Side-chain requirements of a nanobody against a Verrucomicrobiaceae plasmid stabilization protein

A binder that covers nonpolar side chains interspersed with charged ones must exclude water from the former without stranding the latter. The site on this plasmid stabilization protein from Verrucomicrobiaceae poses that problem across its helices and a short strand.

Target sequence: MLPAVFHQEAIQELEEAVVWYAERSPRVAARFQEAIEAGVRSAQEHPERHAFLRQTGKRAVRLDRYPYLIVYEQHPGHIWINAIAHEKRHPDYWLGREL

Starting nanobody sequence: QVQLQESGGGLVAAGGSLRLSCAASGNVDIVDGVGWYRQAPGKERELVASIRKDGSTYYADSVKGRFTISRDNAKNTVYLAMASLKPEDTAVYYCAASLIWDLALGRLPEGQVAYWGQGTQVTVSS

The two are predicted to dock like this:
């Protein structure tokens, strides 16, 4: 099972999303954090299971109850988390993210 | 935003003990895990110990049995009790906070630290 490694901007996106939910409901924010944890674990356990996102060469875990994607690639030694992206944002802003 | 303030570092003789503190302030309810990293001169920063909101803990093999991480929720403070200190424990120790836990590895996620403290020096003399 490969470790998950986040792009620094994906960390910032996660923080922004959690803060947004927490301002509305601490309980909803906690459930969002749990959904992200489970999604990252799913990418680590089954990296090939999730569909490719458009023509990006990257895969995404879609969260069932939240309008967010966990965008990732499988690298030889790790799962690279490119973005924690709102579904309605265009992927151009994270396509160039590298380790 | 979450701010982390370390304290408790210093100079100690080999075999001695120190307790580091990491006080958190600001939007602390969103923090799922807190941990301690250390960085010795010329080395990469390494995760030493971490504690999850639910009380789950992780220790690096190099410190198991000598270091204990704990949390005082009333003070929003995490402690690292370090015993049987060795010269190789000499490093800058950084408090780190994460918004998620690595469920697969049972620790702070590698490469996912949302907030860092300024660091506190620990020096163990022989």
């Amino acid at each position: 099972m490969l470790p998950a490694v986040f792009h620094q901007e994906a960390i910032q996106e996660l923080e922004e999303a959690v803060v947004w939910y927490a301002e509305r409901s601490p309980r909803v924010a906690a459930r969002f954090q749990e959904a992200i944890e489970a999604g990252v674990r799913s990418a680590q356990e089954h990296p090939e299971r999730h569909a490719f996102l458009r023509q990006t060469g990257k895969r995404a875990v879609r969260l069932d109850r939240y309008p967010y994607l966990i965008v990732y690639e499988q690298h030889p030694g790790h799962i690279w988390i490119n973005a924690i992206a709102h579904e309605k944002r265009h992927p151009d802003y994270w396509l160039g993210r590298e380790l | 935003q979450v701010q982390l303030q370390e304290s408790g570092g210093g100079l100690v003789a080999a075999g001695g003990s120190l307790r580091l503190s990491c006080a958190a302030s600001g939007n602390v309810d969103i923090v799922d895990g807190v941990g301690w990293y250390r960085q010795a001169p010329g080395k990469e920063r390494e995760l030493v110990a971490s504690i999850r909101k639910d009380g789950s803990t992780y220790y690096a093999d190099s410190v198991k049995g000598r270091f204990t991480i704990s949390r005082d929720n009333a003070k929003n403070t995490v402690y690292l009790a370090m015993a049987s200190l060795k010269p190789e424990d000499t490093a800058v120790y950084y408090c780190a906070a994460s918004l998620i836990w690595d469920l697969a590895l049972g620790r702070l996620p590698e490469g996912q630290v949302a907030y860092w403290g300024q660091g506190t020096q620990v020096t163990v003399s022989s």

All structures and outcomes here come from computation, and no affinity has been measured. Residues are numbered sequentially along each chain, without an antibody numbering scheme. Every substitution is in the binder, and each mutant is compared with its parent, the best design up to that point.

1. After Arg52→Lys, the binder is predicted to bind about as before. This CDR2 arginine forms a salt bridge with Glu37 on a target helix, and lysine preserves both the charge and the bridge. Arg52 stays.

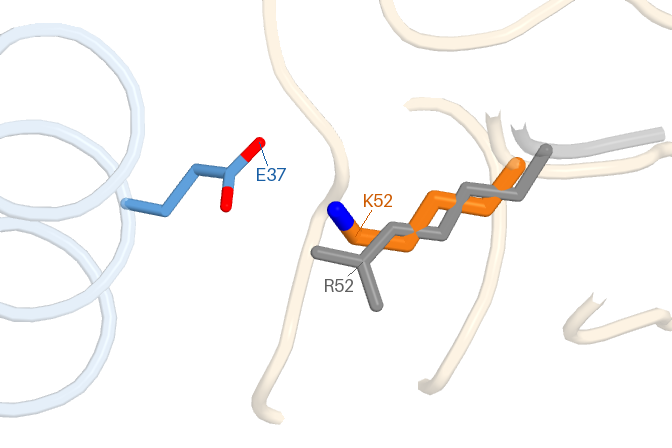
Arg52→Lys beside target Glu37, with the old side chain gray, the new one orange and target residues blue. Only one of the repeated predictions is pictured each time, with dashes for its possible hydrogen bonds; a bond that most other predictions lack is treated as absent in the text.

2. With Ala104→Thr, the binder is expected to roughly match the parent's affinity. In CDR3, threonine keeps alanine's contact with target Met1 and adds packing and a hydrogen bond to target Gln44. That bond may merely replace one with water, and alanine is retained.

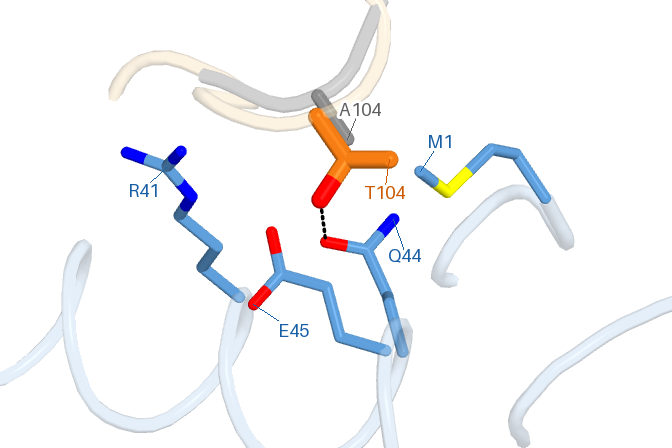
Ala104→Thr with target Met1, Arg41, Gln44 and Glu45.

3. For Arg52→Glu, predicted binding deteriorates sharply. No reliable complex is obtained, but charge reversal would turn the salt bridge with target Glu37 into a repulsion between carboxylates. The parent stands.

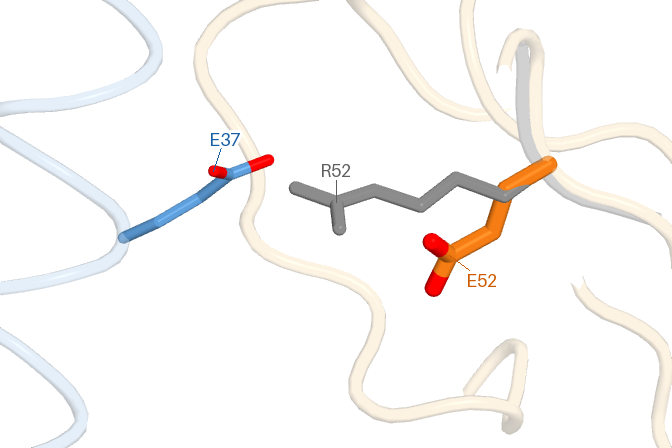
Arg52→Glu, overlaid on the parent's pose, near target Glu37.

4. The computed affinity of the Leu99→Asn mutant comes out far behind the parent's. This CDR3 leucine rests on target Leu14 and Glu15, with a backbone hydrogen bond to target Gln33. The mutant has no dependable placement, plausibly because a polar amide suits the nonpolar contact poorly. Leucine remains.

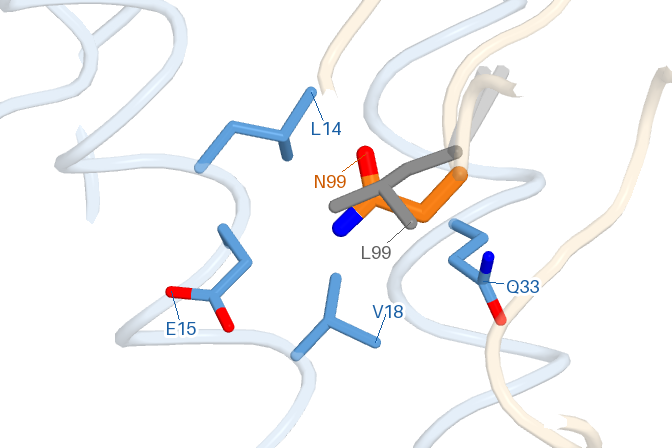
Leu99→Asn, overlaid on the parent's pose, among target Leu14, Glu15, Val18 and Gln33.

5. Carrying Leu99→Ala, the binder is predicted to bind much less strongly. Its placement is again uncertain. Alanine is nonpolar but probably too short to reach target Leu14 and Glu15, which suggests that size matters too. The substitution is dropped.

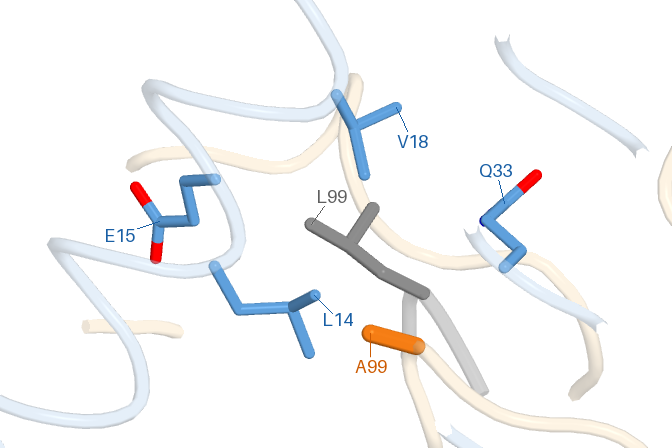
Leu99→Ala with target Leu14, Glu15, Val18 and Gln33.

6. Computed against the parent, Leu103→Pro is about neutral for binding. The CDR3 leucine lies against target Glu37 and Arg41, whereas proline keeps only Arg41. Binder Asp102 and Gln112 gain hydrogen bonds to the backbone of target Ala4, while Gln112 leaves target Ile11. These changes may cancel, and leucine is kept.

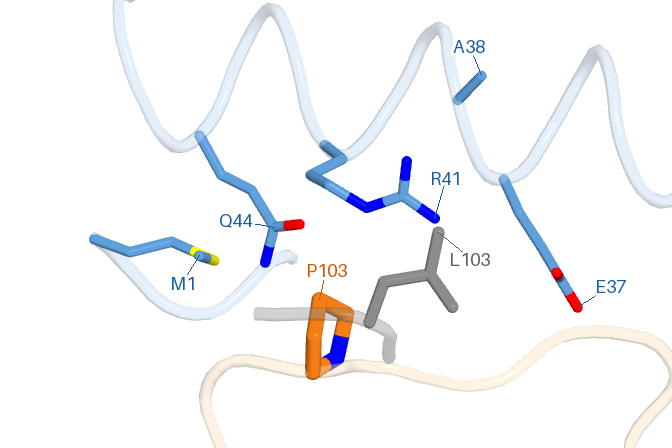
Leu103→Pro with target Met1, Glu37, Ala38, Arg41 and Gln44.

7. After Ile100→Trp, the modelled binder likely binds far more loosely. This CDR3 isoleucine nestles among target Phe6, Leu14, Ile36 and Glu37, bridging strand and helices. The mutant yields no trustworthy complex, perhaps because the indole is too large for the space. Isoleucine stays.

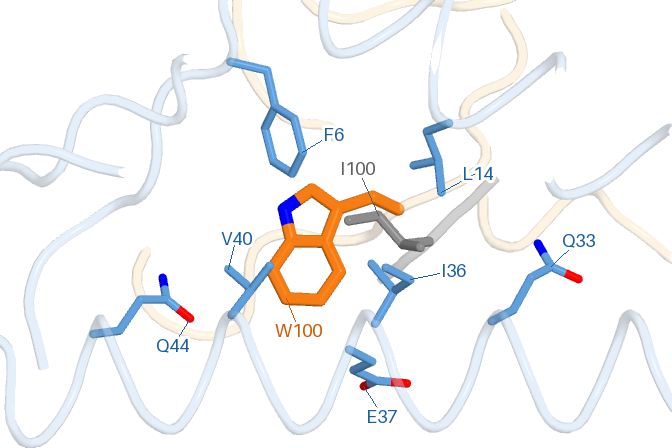
Ile100→Trp with target Phe6, Leu14, Gln33, Ile36, Glu37, Val40 and Gln44.

8. With Ile100→Pro, the binder shows a large predicted loss of affinity and cannot be placed with confidence. Proline would fill less of the same cluster and could distort a loop whose neighbouring residues, Leu99 and Trp101, make backbone hydrogen bonds to target Gln33 and Glu37. The parent is unchanged.

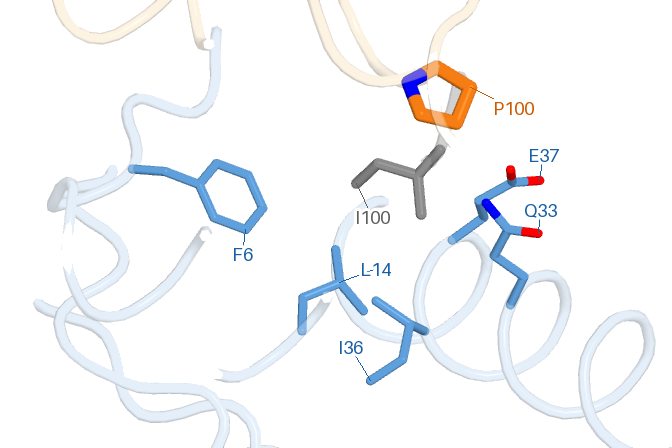
Ile100→Pro with target Phe6, Leu14, Gln33, Ile36 and Glu37.

9. For Gly111→Ser, predicted binding improves. The CDR3 glycine only grazes target Phe6 and Ile11. Serine settles against target Val5 and Phe6 and hydrogen-bonds to the Phe6 backbone, although binder Gln112 loses contact with Ile11. A small polar residue appears well suited to the exposed backbone of this strand. This mutant becomes the parent.

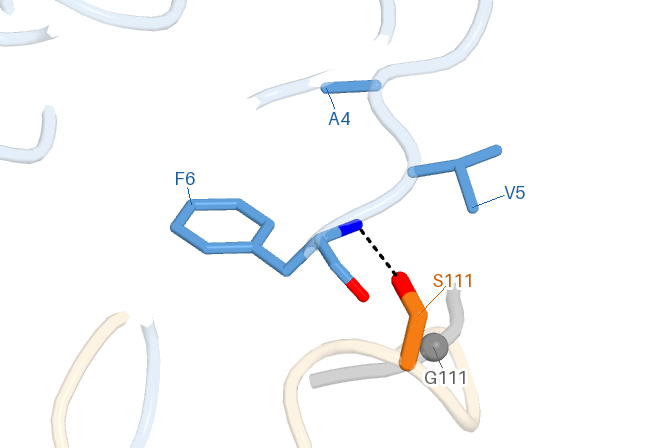
Gly111→Ser beside target Ala4, Val5 and Phe6.

10. The computed affinity of the Asp32→Tyr mutant comes out ahead of the parent's. In CDR1, aspartate puts a negative charge near target Glu37. Tyrosine removes it, lies along target Ala30, Gln33 and Glu34, and hydrogen-bonds to Glu34 and the Ala30 backbone. Relieved repulsion and new contacts may both contribute, despite a lost contact between binder Leu99 and target Val18. Tyr32 is carried forward alongside Ser111.

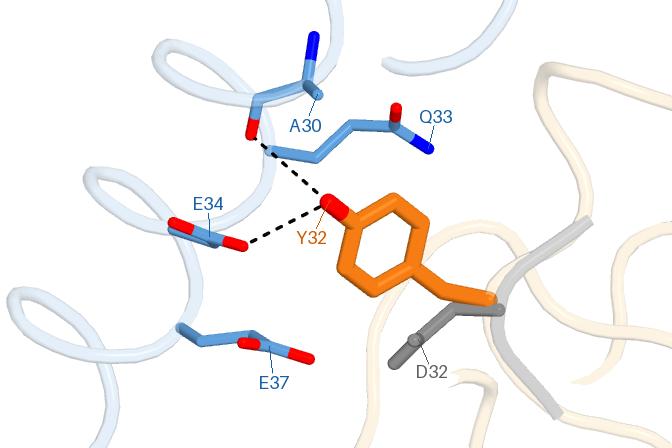
Asp32→Tyr with target Ala30, Gln33, Glu34 and Glu37.

11. Carrying Asp29→Pro, the binder is expected to bind much less strongly. This CDR1 aspartate has no persistent target contact. Proline reaches target Val18, but binder Ile30 shifts from Val18 to target Ala30, and binder Tyr32 loses its packing and hydrogen bond there. A new bond from binder Gln112 to the target Ala4 backbone apparently cannot offset the disturbed loop. Aspartate is retained.

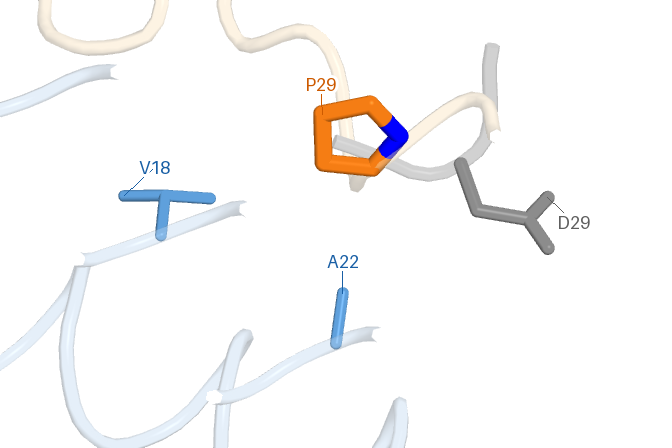
Asp29→Pro near target Val18 and Ala22.

12. Computed against the parent, Ser111→Leu is strongly unfavorable for binding. Leucine touches target Val5 but gives up serine's packing and hydrogen bond at Phe6. Although binder Asp102 and Gln112 gain bonds to the target Ala4 backbone, binder Tyr32 loses its contacts with target Ala30 and its bond to Glu34. The added bulk may displace the whole binder. Serine stays.

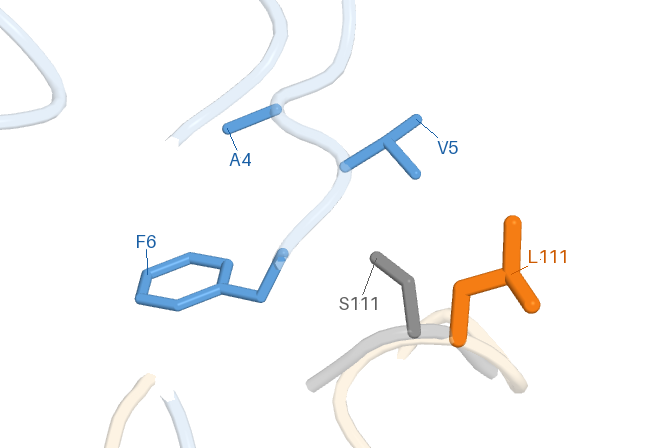
Ser111→Leu beside target Ala4, Val5 and Phe6.

13. After Leu99→Met, the modelled binder likely binds much as before. Methionine keeps the contacts with target Leu14 and Glu15 and the backbone bond to Gln33, and also reaches Val18. A nonpolar chain of similar volume seems sufficient, and the parent keeps leucine.

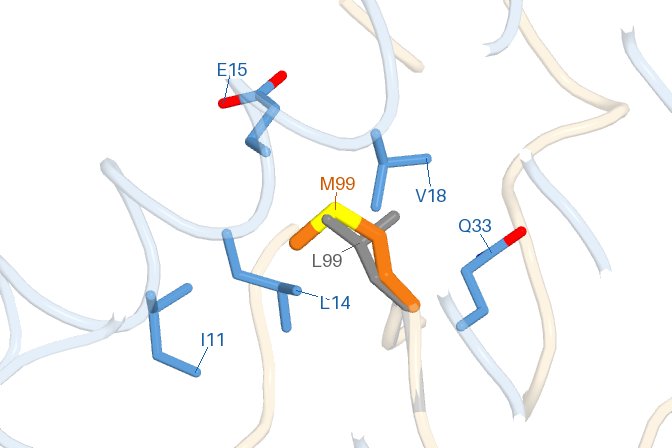
Leu99→Met with target Ile11, Leu14, Glu15, Val18 and Gln33.

14. With Ser111→Met, the binder shows a large predicted loss of affinity. Like leucine, methionine retains target Val5 but forfeits Phe6, and binder Tyr32 suffers the same losses. New contacts from binder Asp29, Ile30 and Tyr32 to target Pro26, Val19 and Glu37, respectively, suggest a shifted pose. Even a flexible chain seems a poor replacement for the small hydroxyl, so serine remains.

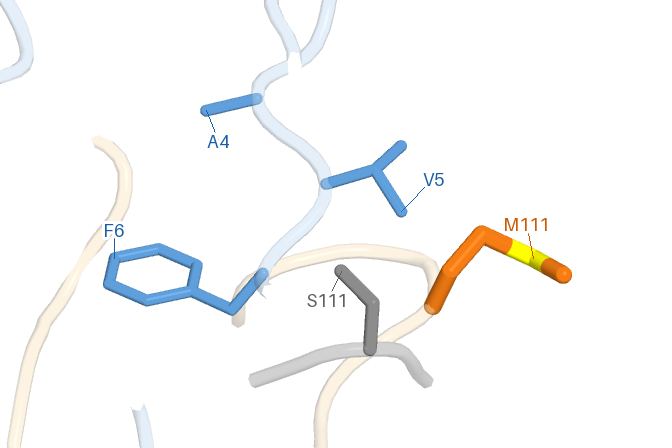
Ser111→Met beside target Ala4, Val5 and Phe6.

15. For Gln112→Phe, predicted binding improves. In the parent, this CDR3 glutamine packs only against target Phe6, while phenylalanine covers both Phe6 and Ala4. An aromatic ring probably shields these nonpolar side chains better than an amide does. Phe112 joins Tyr32 and Ser111 in the new parent.

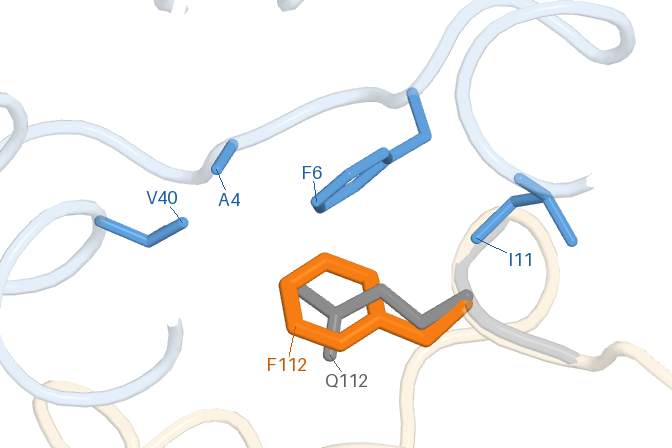
Gln112→Phe with target Ala4, Phe6, Ile11 and Val40.

16. The computed affinity of the Leu99→Gly mutant falls far behind the parent's. Leucine here touches target Leu14, Glu15 and Val18, and no credible complex emerges without it. Glycine would leave that surface uncovered and may loosen the loop, consistent with the alanine result. Leucine is kept.

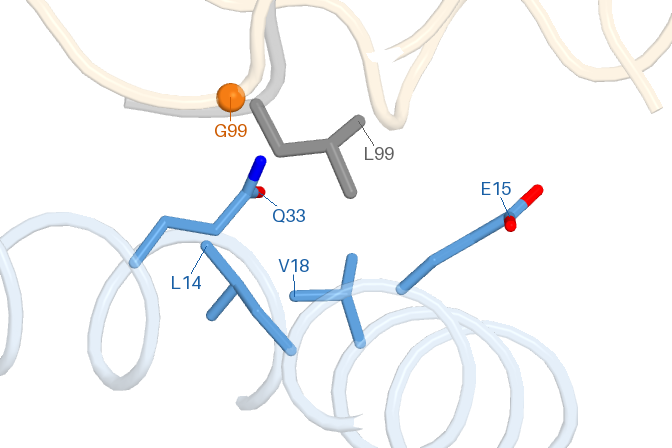
Leu99→Gly, overlaid on the parent's pose, among target Leu14, Glu15, Val18 and Gln33.

17. Carrying Ile100→Glu, the binder is predicted to bind far less strongly. Isoleucine in this parent contacts target Phe6, Leu14, Gln33, Ile36 and Glu37. The mutant's position is unresolved, but it would presumably bury a carboxylate in a largely nonpolar site beside another acid. The substitution is discarded.

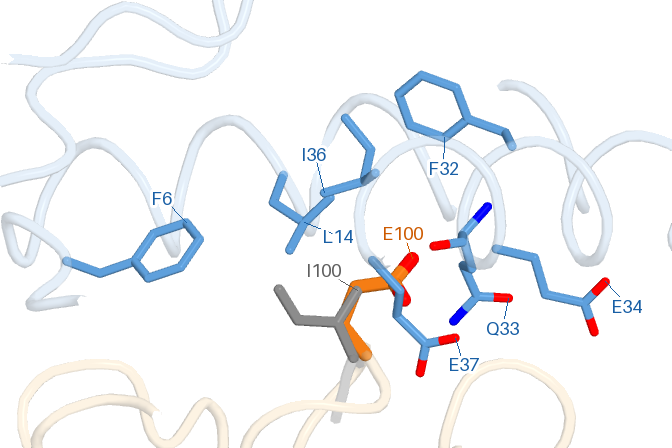
Ile100→Glu, overlaid on the parent's pose, among target Phe6, Leu14, Phe32, Gln33, Glu34, Ile36 and Glu37.

18. Computed against the parent, Arg52→Tyr leaves binding about level. Tyrosine exchanges the salt bridge for packing and a hydrogen bond with target Glu37. Binder Tyr32 also gains contact with Glu37, while losing packing on target Ala30 and both interactions with Glu34. A neutral donor thus appears adequate in this background, though arginine is retained.

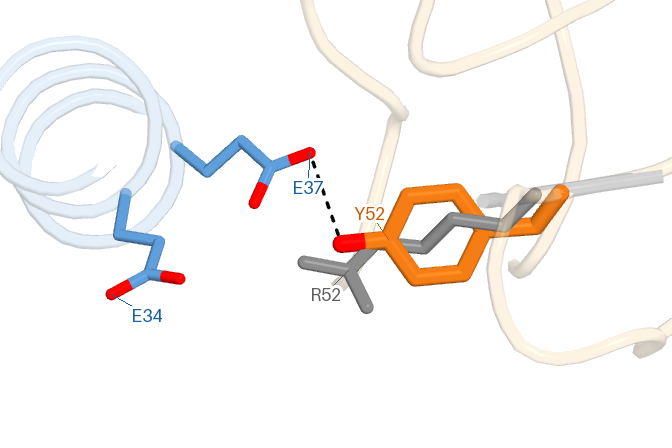
Arg52→Tyr with target Glu34 and Glu37.

The best design overall is Asp32→Tyr/Gly111→Ser/Gln112→Phe. It has a confidently modelled interface and is predicted to bind far better than the starting nanobody.

Final sequence: QVQLQESGGGLVAAGGSLRLSCAASGNVDIVYGVGWYRQAPGKERELVASIRKDGSTYYADSVKGRFTISRDNAKNTVYLAMASLKPEDTAVYYCAASLIWDLALGRLPESFVAYWGQGTQVTVSS

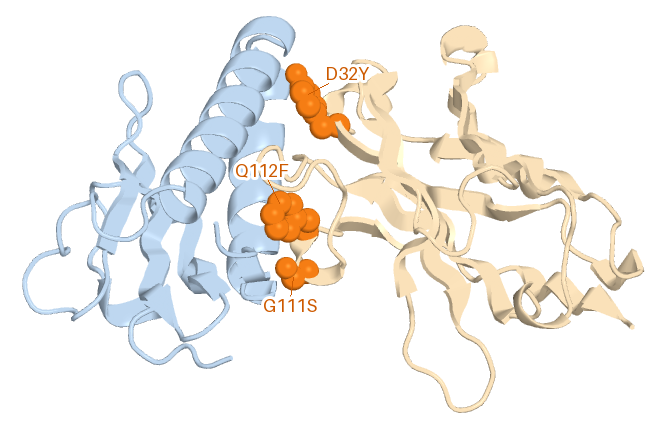
The final complex, with the target pale blue, the binder pale orange and the side chains that differ from the start as orange spheres.

The predictions favor an interface centred on two nonpolar CDR3 residues. Binder position 99 needs a sizeable aliphatic chain, leucine or methionine, against target Leu14, Glu15 and Val18; small or polar replacements fare poorly. Position 100 prefers isoleucine among target Phe6, Leu14 and Ile36 over the bulky, cyclic and acidic alternatives tried. Along the target strand, the models favor serine at binder position 111, bonding to the Phe6 backbone, and phenylalanine at 112, covering Ala4 and Phe6. Near target Glu34 and Glu37, they favor tyrosine at binder position 32 and a cation or hydrogen-bond donor at 52. Positions 103 and 104 each tolerate the one change tried. The predictions argue against acids facing target Glu37, large nonpolar side chains at binder position 111, and proline at 29 or 100.